Stepwise Changes to a Minibinder Against a Bacterial tRNA-Binding Domain-Containing Protein

The target is a tRNA-binding domain-containing protein from a bacterium, and the binder is a 71-residue minibinder.

Target sequence: MTYAVEVVFEIDRNGYDEAATLVAGDVGGHEFPNSGKEFIEVVNGDASPINVTIITPGLVDGQAIGDRVVVVPATDRTKIGPFPPEKYNNANGMVQFDLSAITSVTLGVFSY

Starting binder sequence: MSSYSDEENERLALEYLKNPDKFKPDVKRDEDIERYVAIIQAAQSADNLTDEQYKNRDKIMDIFIESILKQ

Predicted structure:
């Protein structure tokens, strides 16, 4: 599966149009360039909660460890981040995340 | 790196999830930002939260972002 590359939108105080910046969740997951000042907002319009899994590229004893799992409750939204680059960046400087379901899920990537 | 252990970050995160109005970050230096980010990460990874505590994750994040933008 190929991660969808997301554009990062810089915010200022009350200065972004969330509806115009959100995109549909992708079954292949999403990725974005990360400097450490980014966060994602995931909007779950479905009647069931979803998990957002933030990939941690590091391995311990050859096993993936402690991917960060964040629950987005049904009919709710949450901001996830920031992402320290030393923990979350892959070799390309990207953070990757997966969605347990995409039905009625939208999201955007923002920086402060 | 954060000056707090993982256990301290988890304890502080739960305290702020229960009482988000107590979260008053003062982000004057990069080290301050790193400290608060560790607490925020712990809050986002917490499980077995009440519905109100799940809502408070975003409130803590909003308070943090506002503090940074004010600086």
């Amino acid at each position: 599966m190929t991660y969808a590359v997301e554009v990062v939108f810089e915010i200022d105080r009350n200065g972004y149009d969330e509806a115009a910046t959100l995109v549909a969740g992708d079954v292949g997951g999403h990725e974005f360039p990360n400097s450490g000042k980014e966060f994602i907002e995931v909007v779950n319009g479905d009647a069931s909660p979803i998990n957002v899994t933030i990939i941690t590229p590091g391995l311990v004893d050859g096993q993936a460890i402690g991917d960060r799992v964040v629950v987005v409750p049904a009919t709710d939204r949450t901001k996830i981040g920031p992402f320290p680059p030393e923990k979350y960046n892959n070799a390309n400087g990207m953070v990757q995340f997966d969605l347990s379901a995409i039905t009625s899920v939208t999201l955007g990537v923002f920086s402060y | 790196m954060s000056s707090y252990s993982d256990e301290e970050n988890e304890r502080l995160a739960l305290e702020y999830l229960k009482n988000p109005d107590k979260f008053k970050p003062d982000v004057k230096r990069d080290e301050d930002i790193e400290r608060y980010v560790a607490i925020i990460q712990a809050a986002q990874s917490a499980d077995n939260l009440t519905d109100e505590q799940y809502k408070n994750r975003d409130k803590i994040m909003d308070i943090f972002i506002e503090s940074i933008l004010k600086q």

The structures here are computed models, and every effect on binding described below comes from a computed judgement of the interface, not from an experiment.

Q to F at position 44 in the binder, when compared with the baseline (at this point the starting design), was predicted to produce far looser binding. Q44 sits on the binder's second helix, where its side chain hydrogen-bonded to the target's R68 and to the backbone of K79 and G81, and packed against I80. The model gave no reliable placement for F44, so its new contacts cannot be described. A likely reason for the drop is that F has no polar side-chain group with which to replace those hydrogen bonds. The baseline stayed as it was.

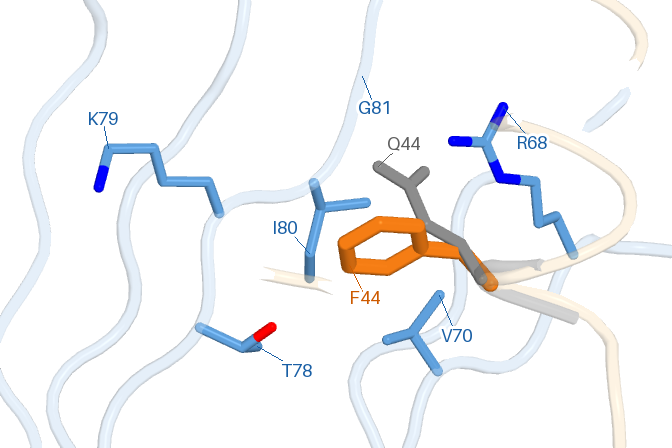
Close-up of Q to F at position 44, the variant laid onto the earlier design's pose, with the old side chain in gray, the new one in orange and target residues including R68, K79, I80 and G81 in blue. Here and below, any dashes link polar atoms that lie close in one sampled model; the text goes by what most predictions agree on, which may be fewer bonds.

The next variant was Q to D at position 44, binder against the target: a predicted regression from the baseline. D44 formed salt bridges with the target's R68 and K87, a hydrogen bond to Y88, and another from its own backbone to K87. But the whole binder shifted in the model. The hydrogen bonds from position 44 to the backbone of K79 and G81 were gone, V37 of the binder left the target's P82 and P84 for Y112, and R57 of the binder lost its hydrogen bond to the backbone of V71. The new charge pairs probably did not make up for what the shift cost. The baseline was kept.

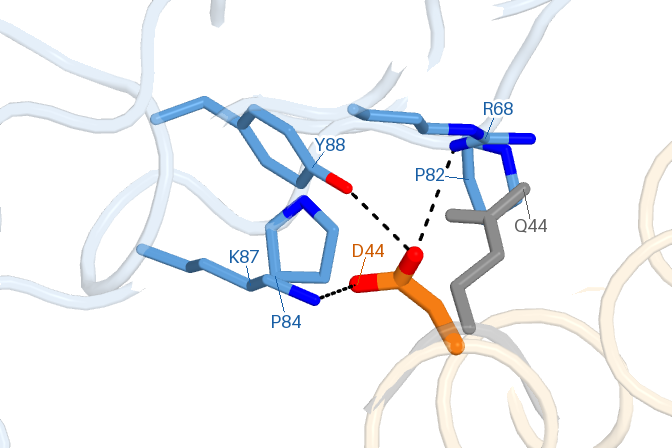
Close-up of Q to D at position 44, the old binder laid onto the new pose, with the target's R68, P82, P84, K87 and Y88.

Introducing Q to E at position 41 together with S to T at position 45 into the binder was predicted to raise its affinity for the target. Both positions lie on the second helix. Q41 had packed on the target's R68 and P84; E41 kept the R68 contact, gave up P84, and gained a salt bridge with K87 and a hydrogen bond to Y88. Position 45 only grazed R68 and V69, before and after. The negative charge of E beside a positively charged lysine is a plausible source of the gain, though the two mutations were not separated. This double mutant became the new baseline.

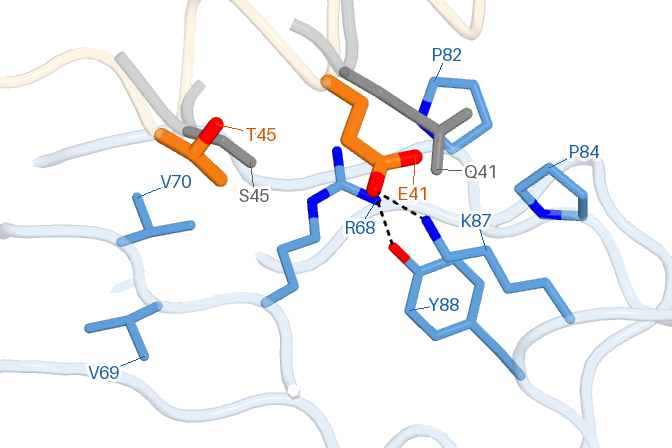
Close-up of Q to E at position 41 and S to T at position 45, with target residues including R68, V69, K87 and Y88.

In silico, the affinity of the variant with R to I at position 57 declined relative to the new baseline. R57 is on the binder's third helix, and its side chain hydrogen-bonded to the target's T78 and to the backbone of V71. I57 held no steady contact, and the neighboring Y54 lost its packing on the target's P73. Binder residue D58 did gain a salt bridge with the target's K79, yet the prediction still fell. The probable reason is that I cannot hydrogen-bond through its side chain. The baseline was unchanged.

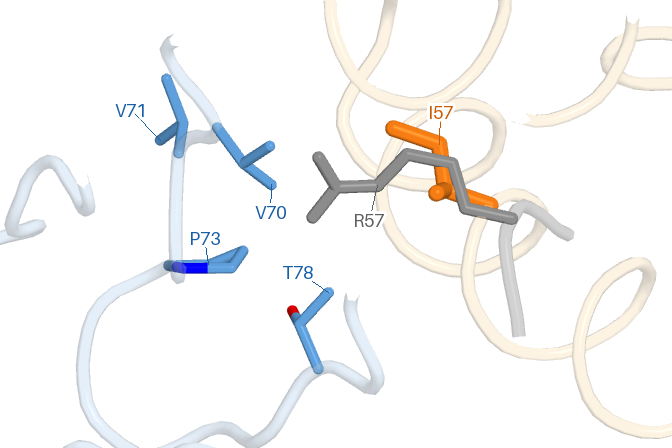
Close-up of R to I at position 57, with the target's V70, V71, P73 and T78.

With Y to replace R at position 57, the predicted affinity of the binder for the target fell. Y57 made one hydrogen bond, to the backbone of the target's K79, in place of the two that R57 made to V71 and T78. Packing of the binder's Y54 on P73 and M61 on P82 also disappeared, while E41 gained contact with Y88. A single polar group on a bulky ring seems a poor substitute for the arginine here. The variant was set aside.

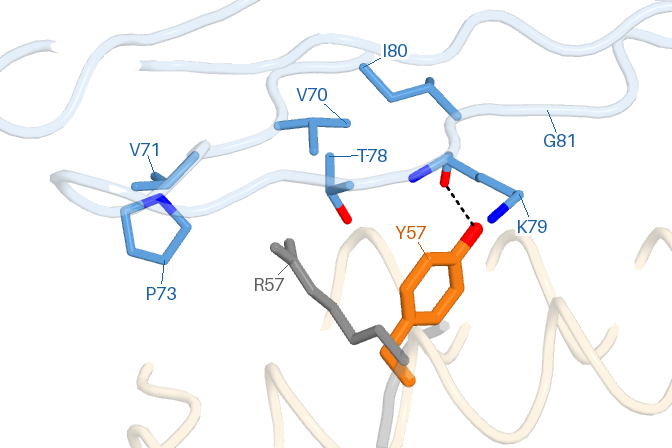
Close-up of R to Y at position 57, with target residues including V71, P73, T78 and K79.

L to Q at position 69 in the binder, when compared with the baseline, was predicted to produce about equivalent binding. L69 is near the end of the third helix, where its backbone hydrogen-bonded to the target's R13. Q69 lost that bond and made only marginal contact with I11, D12 and Y112, and the binder's F64 no longer packed on Y112. The small effect suggests that the leucine side chain contributed little here. With no clear gain, the baseline stayed.

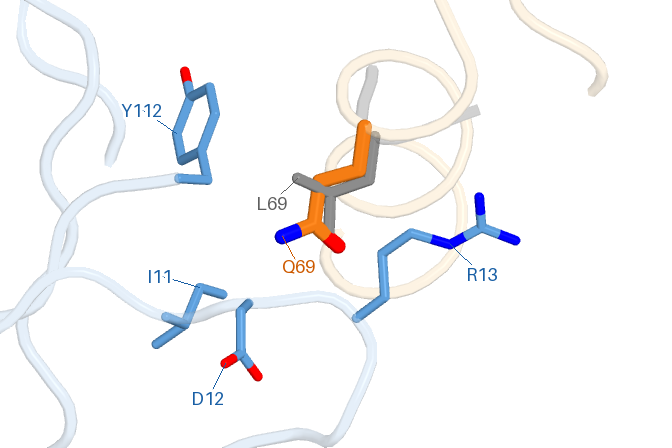
Close-up of L to Q at position 69, with the target's I11, D12, R13 and Y112.

The next variant paired R to L at position 57 with D to N at position 58, binder against the target: a predicted regression from the baseline. L57 merely grazed T78, losing both of the arginine's hydrogen bonds. N58 kept the hydrogen bond to the backbone of the target's K79 and added one to the backbone of R77, but D58's packing on T78 was lost, as was M61's on P82. The loss of polar reach at position 57 may matter most, but the pair cannot prove it. The baseline was retained.

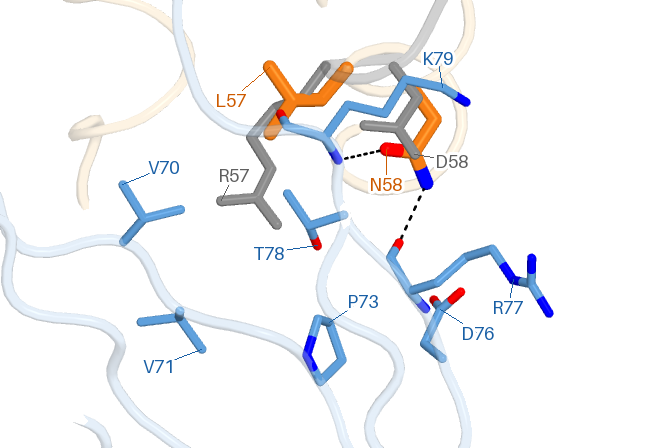
Close-up of R to L at position 57 and D to N at position 58, with target residues including V71, R77, T78 and K79.

Introducing Q to W at position 44 and I to L at position 68 into the binder was predicted to lower its affinity for the target by a large margin. W44 packed widely, touching the target's I54, R68, V70, I80, G81, F83 and Y88, and hydrogen-bonded to the backbone of G81 and P82. It lost the hydrogen bonds to R68 and the backbone of K79. L68, on the third helix, still packed on Y112 as I68 had. More surface contact evidently did not ensure a better prediction; the lost polar contacts may be part of the reason. The baseline stood.

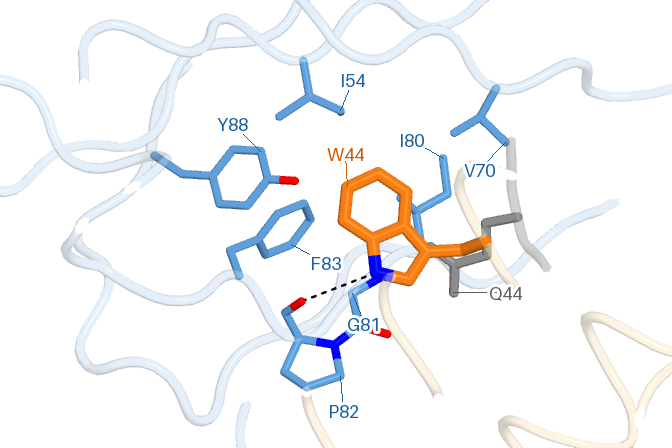
Close-up of Q to W at position 44, with target residues including I54, I80, G81, P82, F83 and Y88.

In silico, the affinity of the variant with D to T at position 58 and M to N at position 61 declined far below the baseline. D58 had packed on the target's T78 and hydrogen-bonded to the backbone of K79; T58 only skimmed R77, T78 and K79. M61 had packed on F39, K79, G81 and P82; N61 kept K79 and added a hydrogen bond to the backbone of G81. The smaller, polar N probably fills this partly greasy patch less well, but the two changes share the blame. Neither was carried forward.

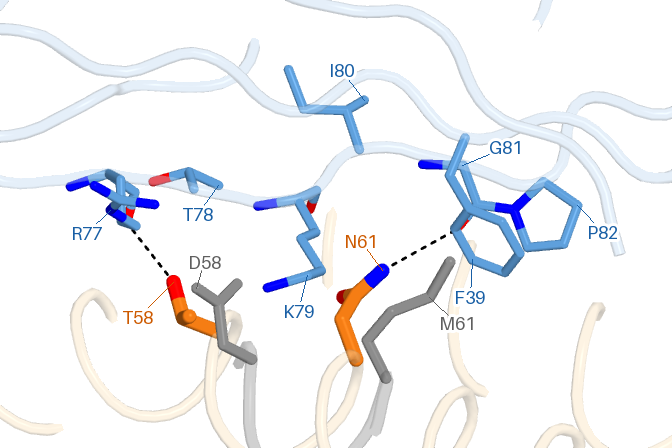
Close-up of D to T at position 58 and M to N at position 61, with target residues including F39, T78, K79, G81 and P82.

With F to N at position 64 and I to T at position 68, the predicted affinity of the binder for the target fell a long way. F64 had packed on the target's P82 and Y112, and I68 on Y112. Neither new side chain had a trustworthy position in the model. Both replacements are smaller and more polar, which likely suits this greasy contact poorly. The baseline was kept.

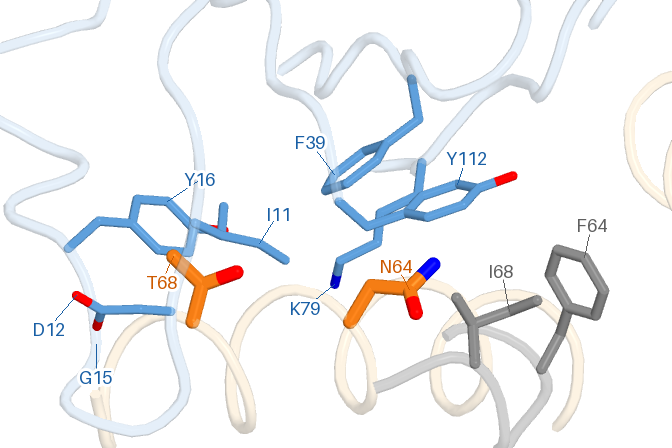
Close-up of F to N at position 64 and I to T at position 68, the variant laid onto the earlier design's pose, with target residues including F39, K79 and Y112.

D to E at position 30 in the binder, when compared with the baseline, was predicted to produce tighter binding. Position 30 lies on the second helix and had no steady target contact with either side chain. The charge is the same and E is only slightly longer, so the contacts do not explain the gain. The mutation was carried forward, joining E41 and T45 in the new baseline.

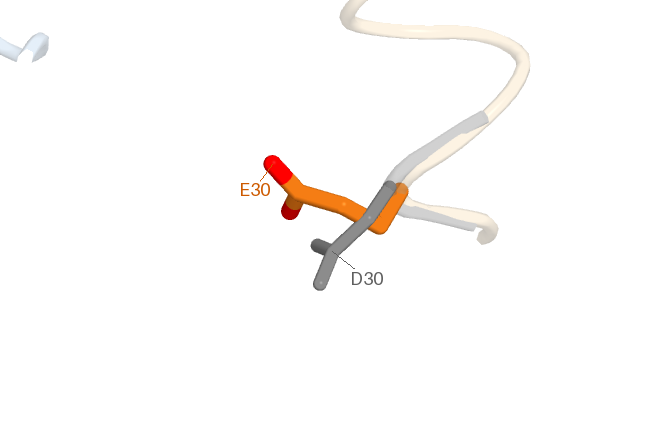
Close-up of D to E at position 30, where no target residue is close enough to be drawn.

The next variant combined E to L at position 41 with I to K at position 65, binder against the target: a large predicted regression from the baseline. E41 had formed salt bridges with the target's R68 and K87 and a hydrogen bond to Y88, while I65, on the third helix, had packed on F39. The model placed neither replacement reliably. L removes the negative charge that faced two positive residues, and K puts a charge where a greasy side chain had been; either could have hurt. The baseline remained.

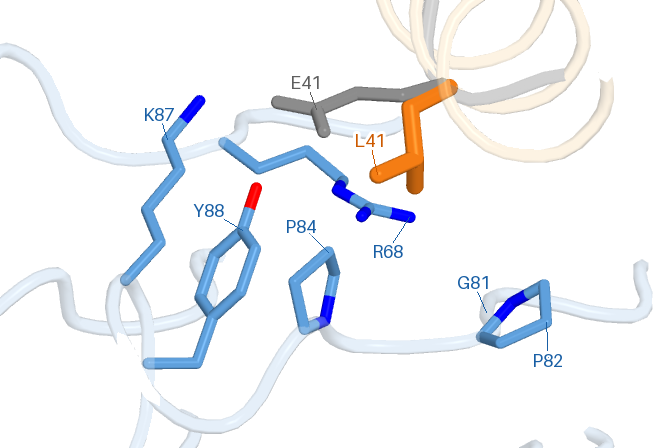
Close-up of E to L at position 41, the variant laid onto the earlier design's pose, with target residues including R68, P84, K87 and Y88.

Introducing Q to S at position 44 and E to Q at position 66 into the binder was predicted to lower its affinity for the target greatly. S44 kept the hydrogen bond to the target's R68 but lost those to the backbone of K79 and G81, along with packing on V70 and I80. Position 66 had no steady contact before or after. The short serine side chain probably reaches too little of the site. The baseline stayed in place.

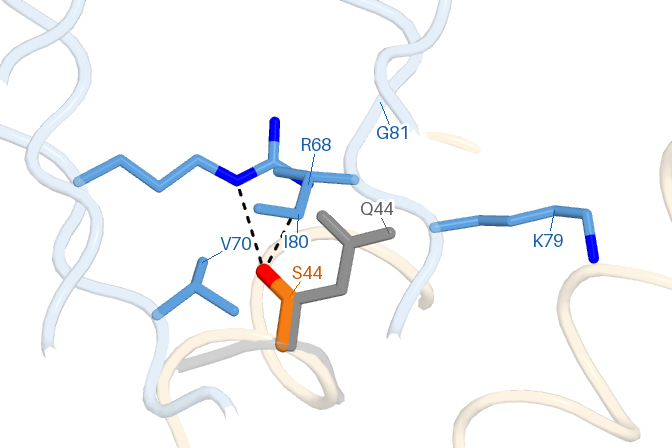
Close-up of Q to S at position 44, with the target's R68, V70, K79, I80 and G81.

In silico, the affinity of the variant with R to M at position 57 declined relative to the baseline. M57 made no steady contact, so the hydrogen bonds to the target's T78 and the backbone of V71 were lost. D58 also stopped packing on T78, and M61 on P82. Methionine is long and flexible but cannot replace arginine's hydrogen bonds, a likely cause. The variant was not adopted.

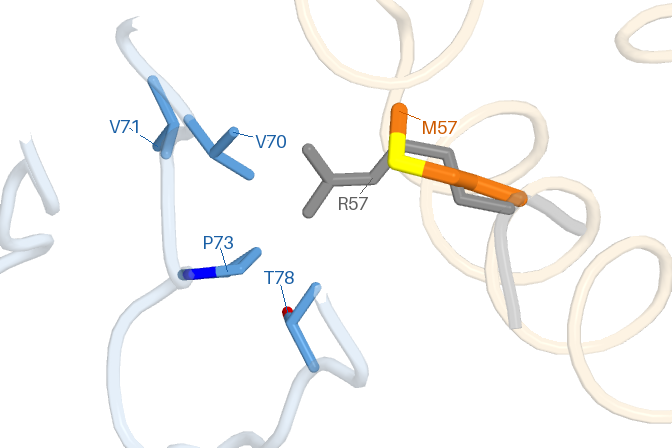
Close-up of R to M at position 57, with the target's V70, V71, P73 and T78.

With V to Y at position 37 and E to W at position 66, the predicted affinity of the binder for the target fell. Y37, on the second helix, kept V37's packing on the target's P82 and P84 and added hydrogen bonds to Y112 and the backbone of G36. W66 made no steady contact, like E66 before it. The contacts improved on paper and so do not explain the decline. The baseline was unchanged.

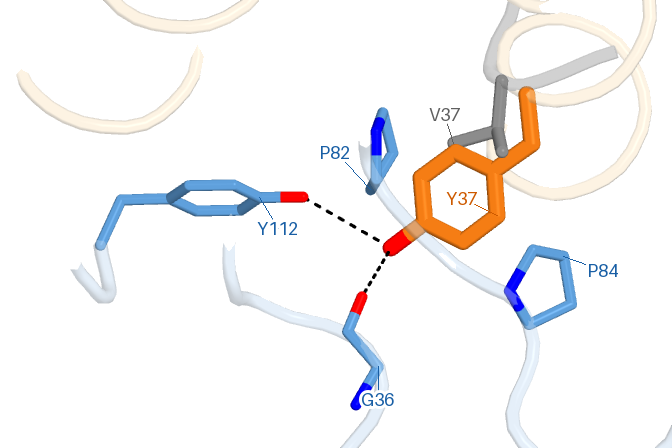
Close-up of V to Y at position 37, with the target's G36, P82, P84 and Y112.

Q to N at position 44 with D to A at position 58 in the binder, when compared with the baseline, was predicted to produce far looser binding. N44 packed on the target's R68 but made none of Q44's hydrogen bonds, and A58 just brushed T78, without D58's hydrogen bond to the backbone of K79. The binder's Y54 also lost P73. Both new side chains are shorter, which may explain the lost contacts, but the pair leaves their shares unknown. The baseline was kept.

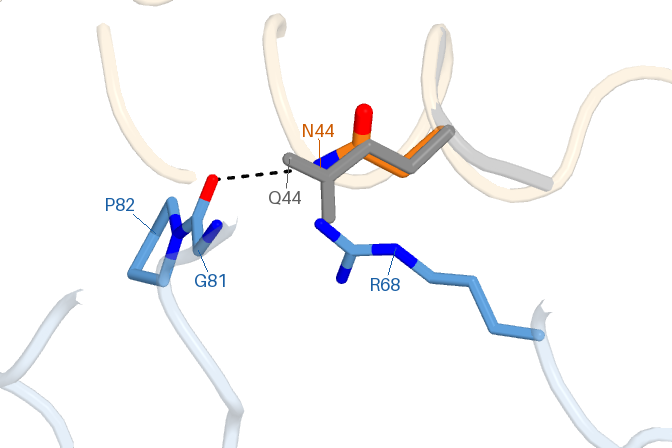
Close-up of Q to N at position 44, the old binder laid onto the new pose, with the target's R68, G81 and P82.

The next variant joined E to D at position 41 with L to K at position 69, binder against the target: a large predicted regression from the baseline. D41 kept every listed contact of E41, with R68, K87 and Y88 of the target, while K69 only grazed D12, on which L69 had packed. That modest loss does not account for the size of the drop. Neither mutation was kept.

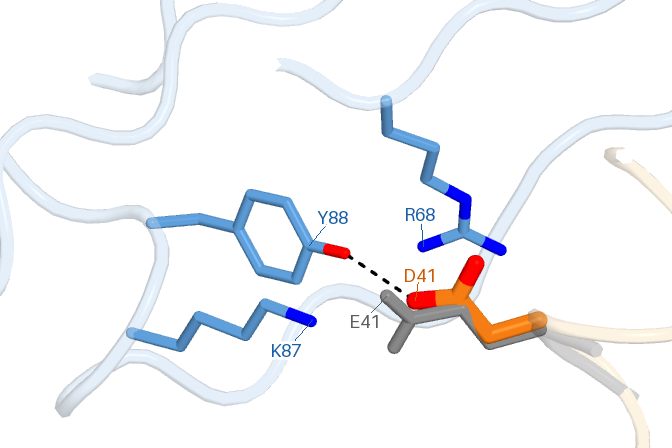
Close-up of E to D at position 41, with the target's R68, K87 and Y88.

The best design overall was therefore the starting binder with E30, E41 and T45, predicted to bind far better than the start.

Final binder sequence: MSSYSDEENERLALEYLKNPDKFKPDVKREEDIERYVAIIEAAQTADNLTDEQYKNRDKIMDIFIESILKQ

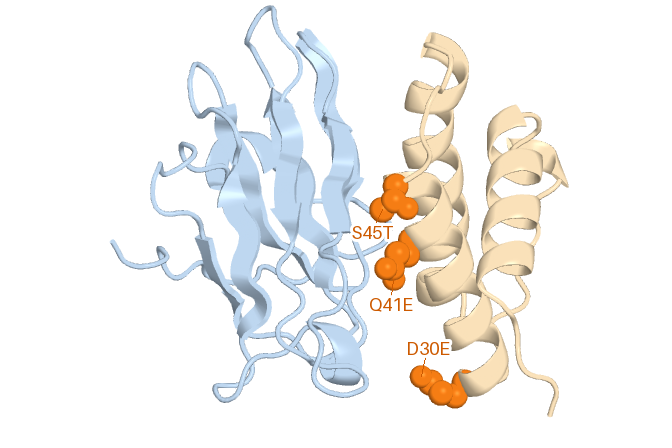
The whole final complex, with the target in pale blue, the binder in pale orange and the side chains that differ from the start as orange spheres.

For this target, the predictions favor a polar network flanked by greasy contacts. At position 44 they favor Q, whose side chain reaches R68 and the backbone of K79 and G81 together; F and D did worse alone, and W, S and N did worse in pairs. At position 57 they favor R, for its hydrogen bonds to T78 and the backbone of V71; I, Y and M each fell short alone, and L did so beside a second change. Position 41 appears to want a negative charge facing R68 and K87, with E the best seen, although each test there came with another mutation.

D at position 58 and greasy side chains at 61, 64, 65 and 68 also look worth keeping, facing K79, F39, P82 and Y112, but that evidence comes only from pairs. V at position 37 remains the safer choice on similarly limited evidence. Position 69 tolerated Q, while K there was tested only alongside another change. The gain from E at position 30 is a reminder that a residue outside the interface can shift a prediction for reasons the contacts do not show. The patterns to avoid are trading the hydrogen bonds at 44 or 57 for bulk or grease, and counting contacts as though more always meant better.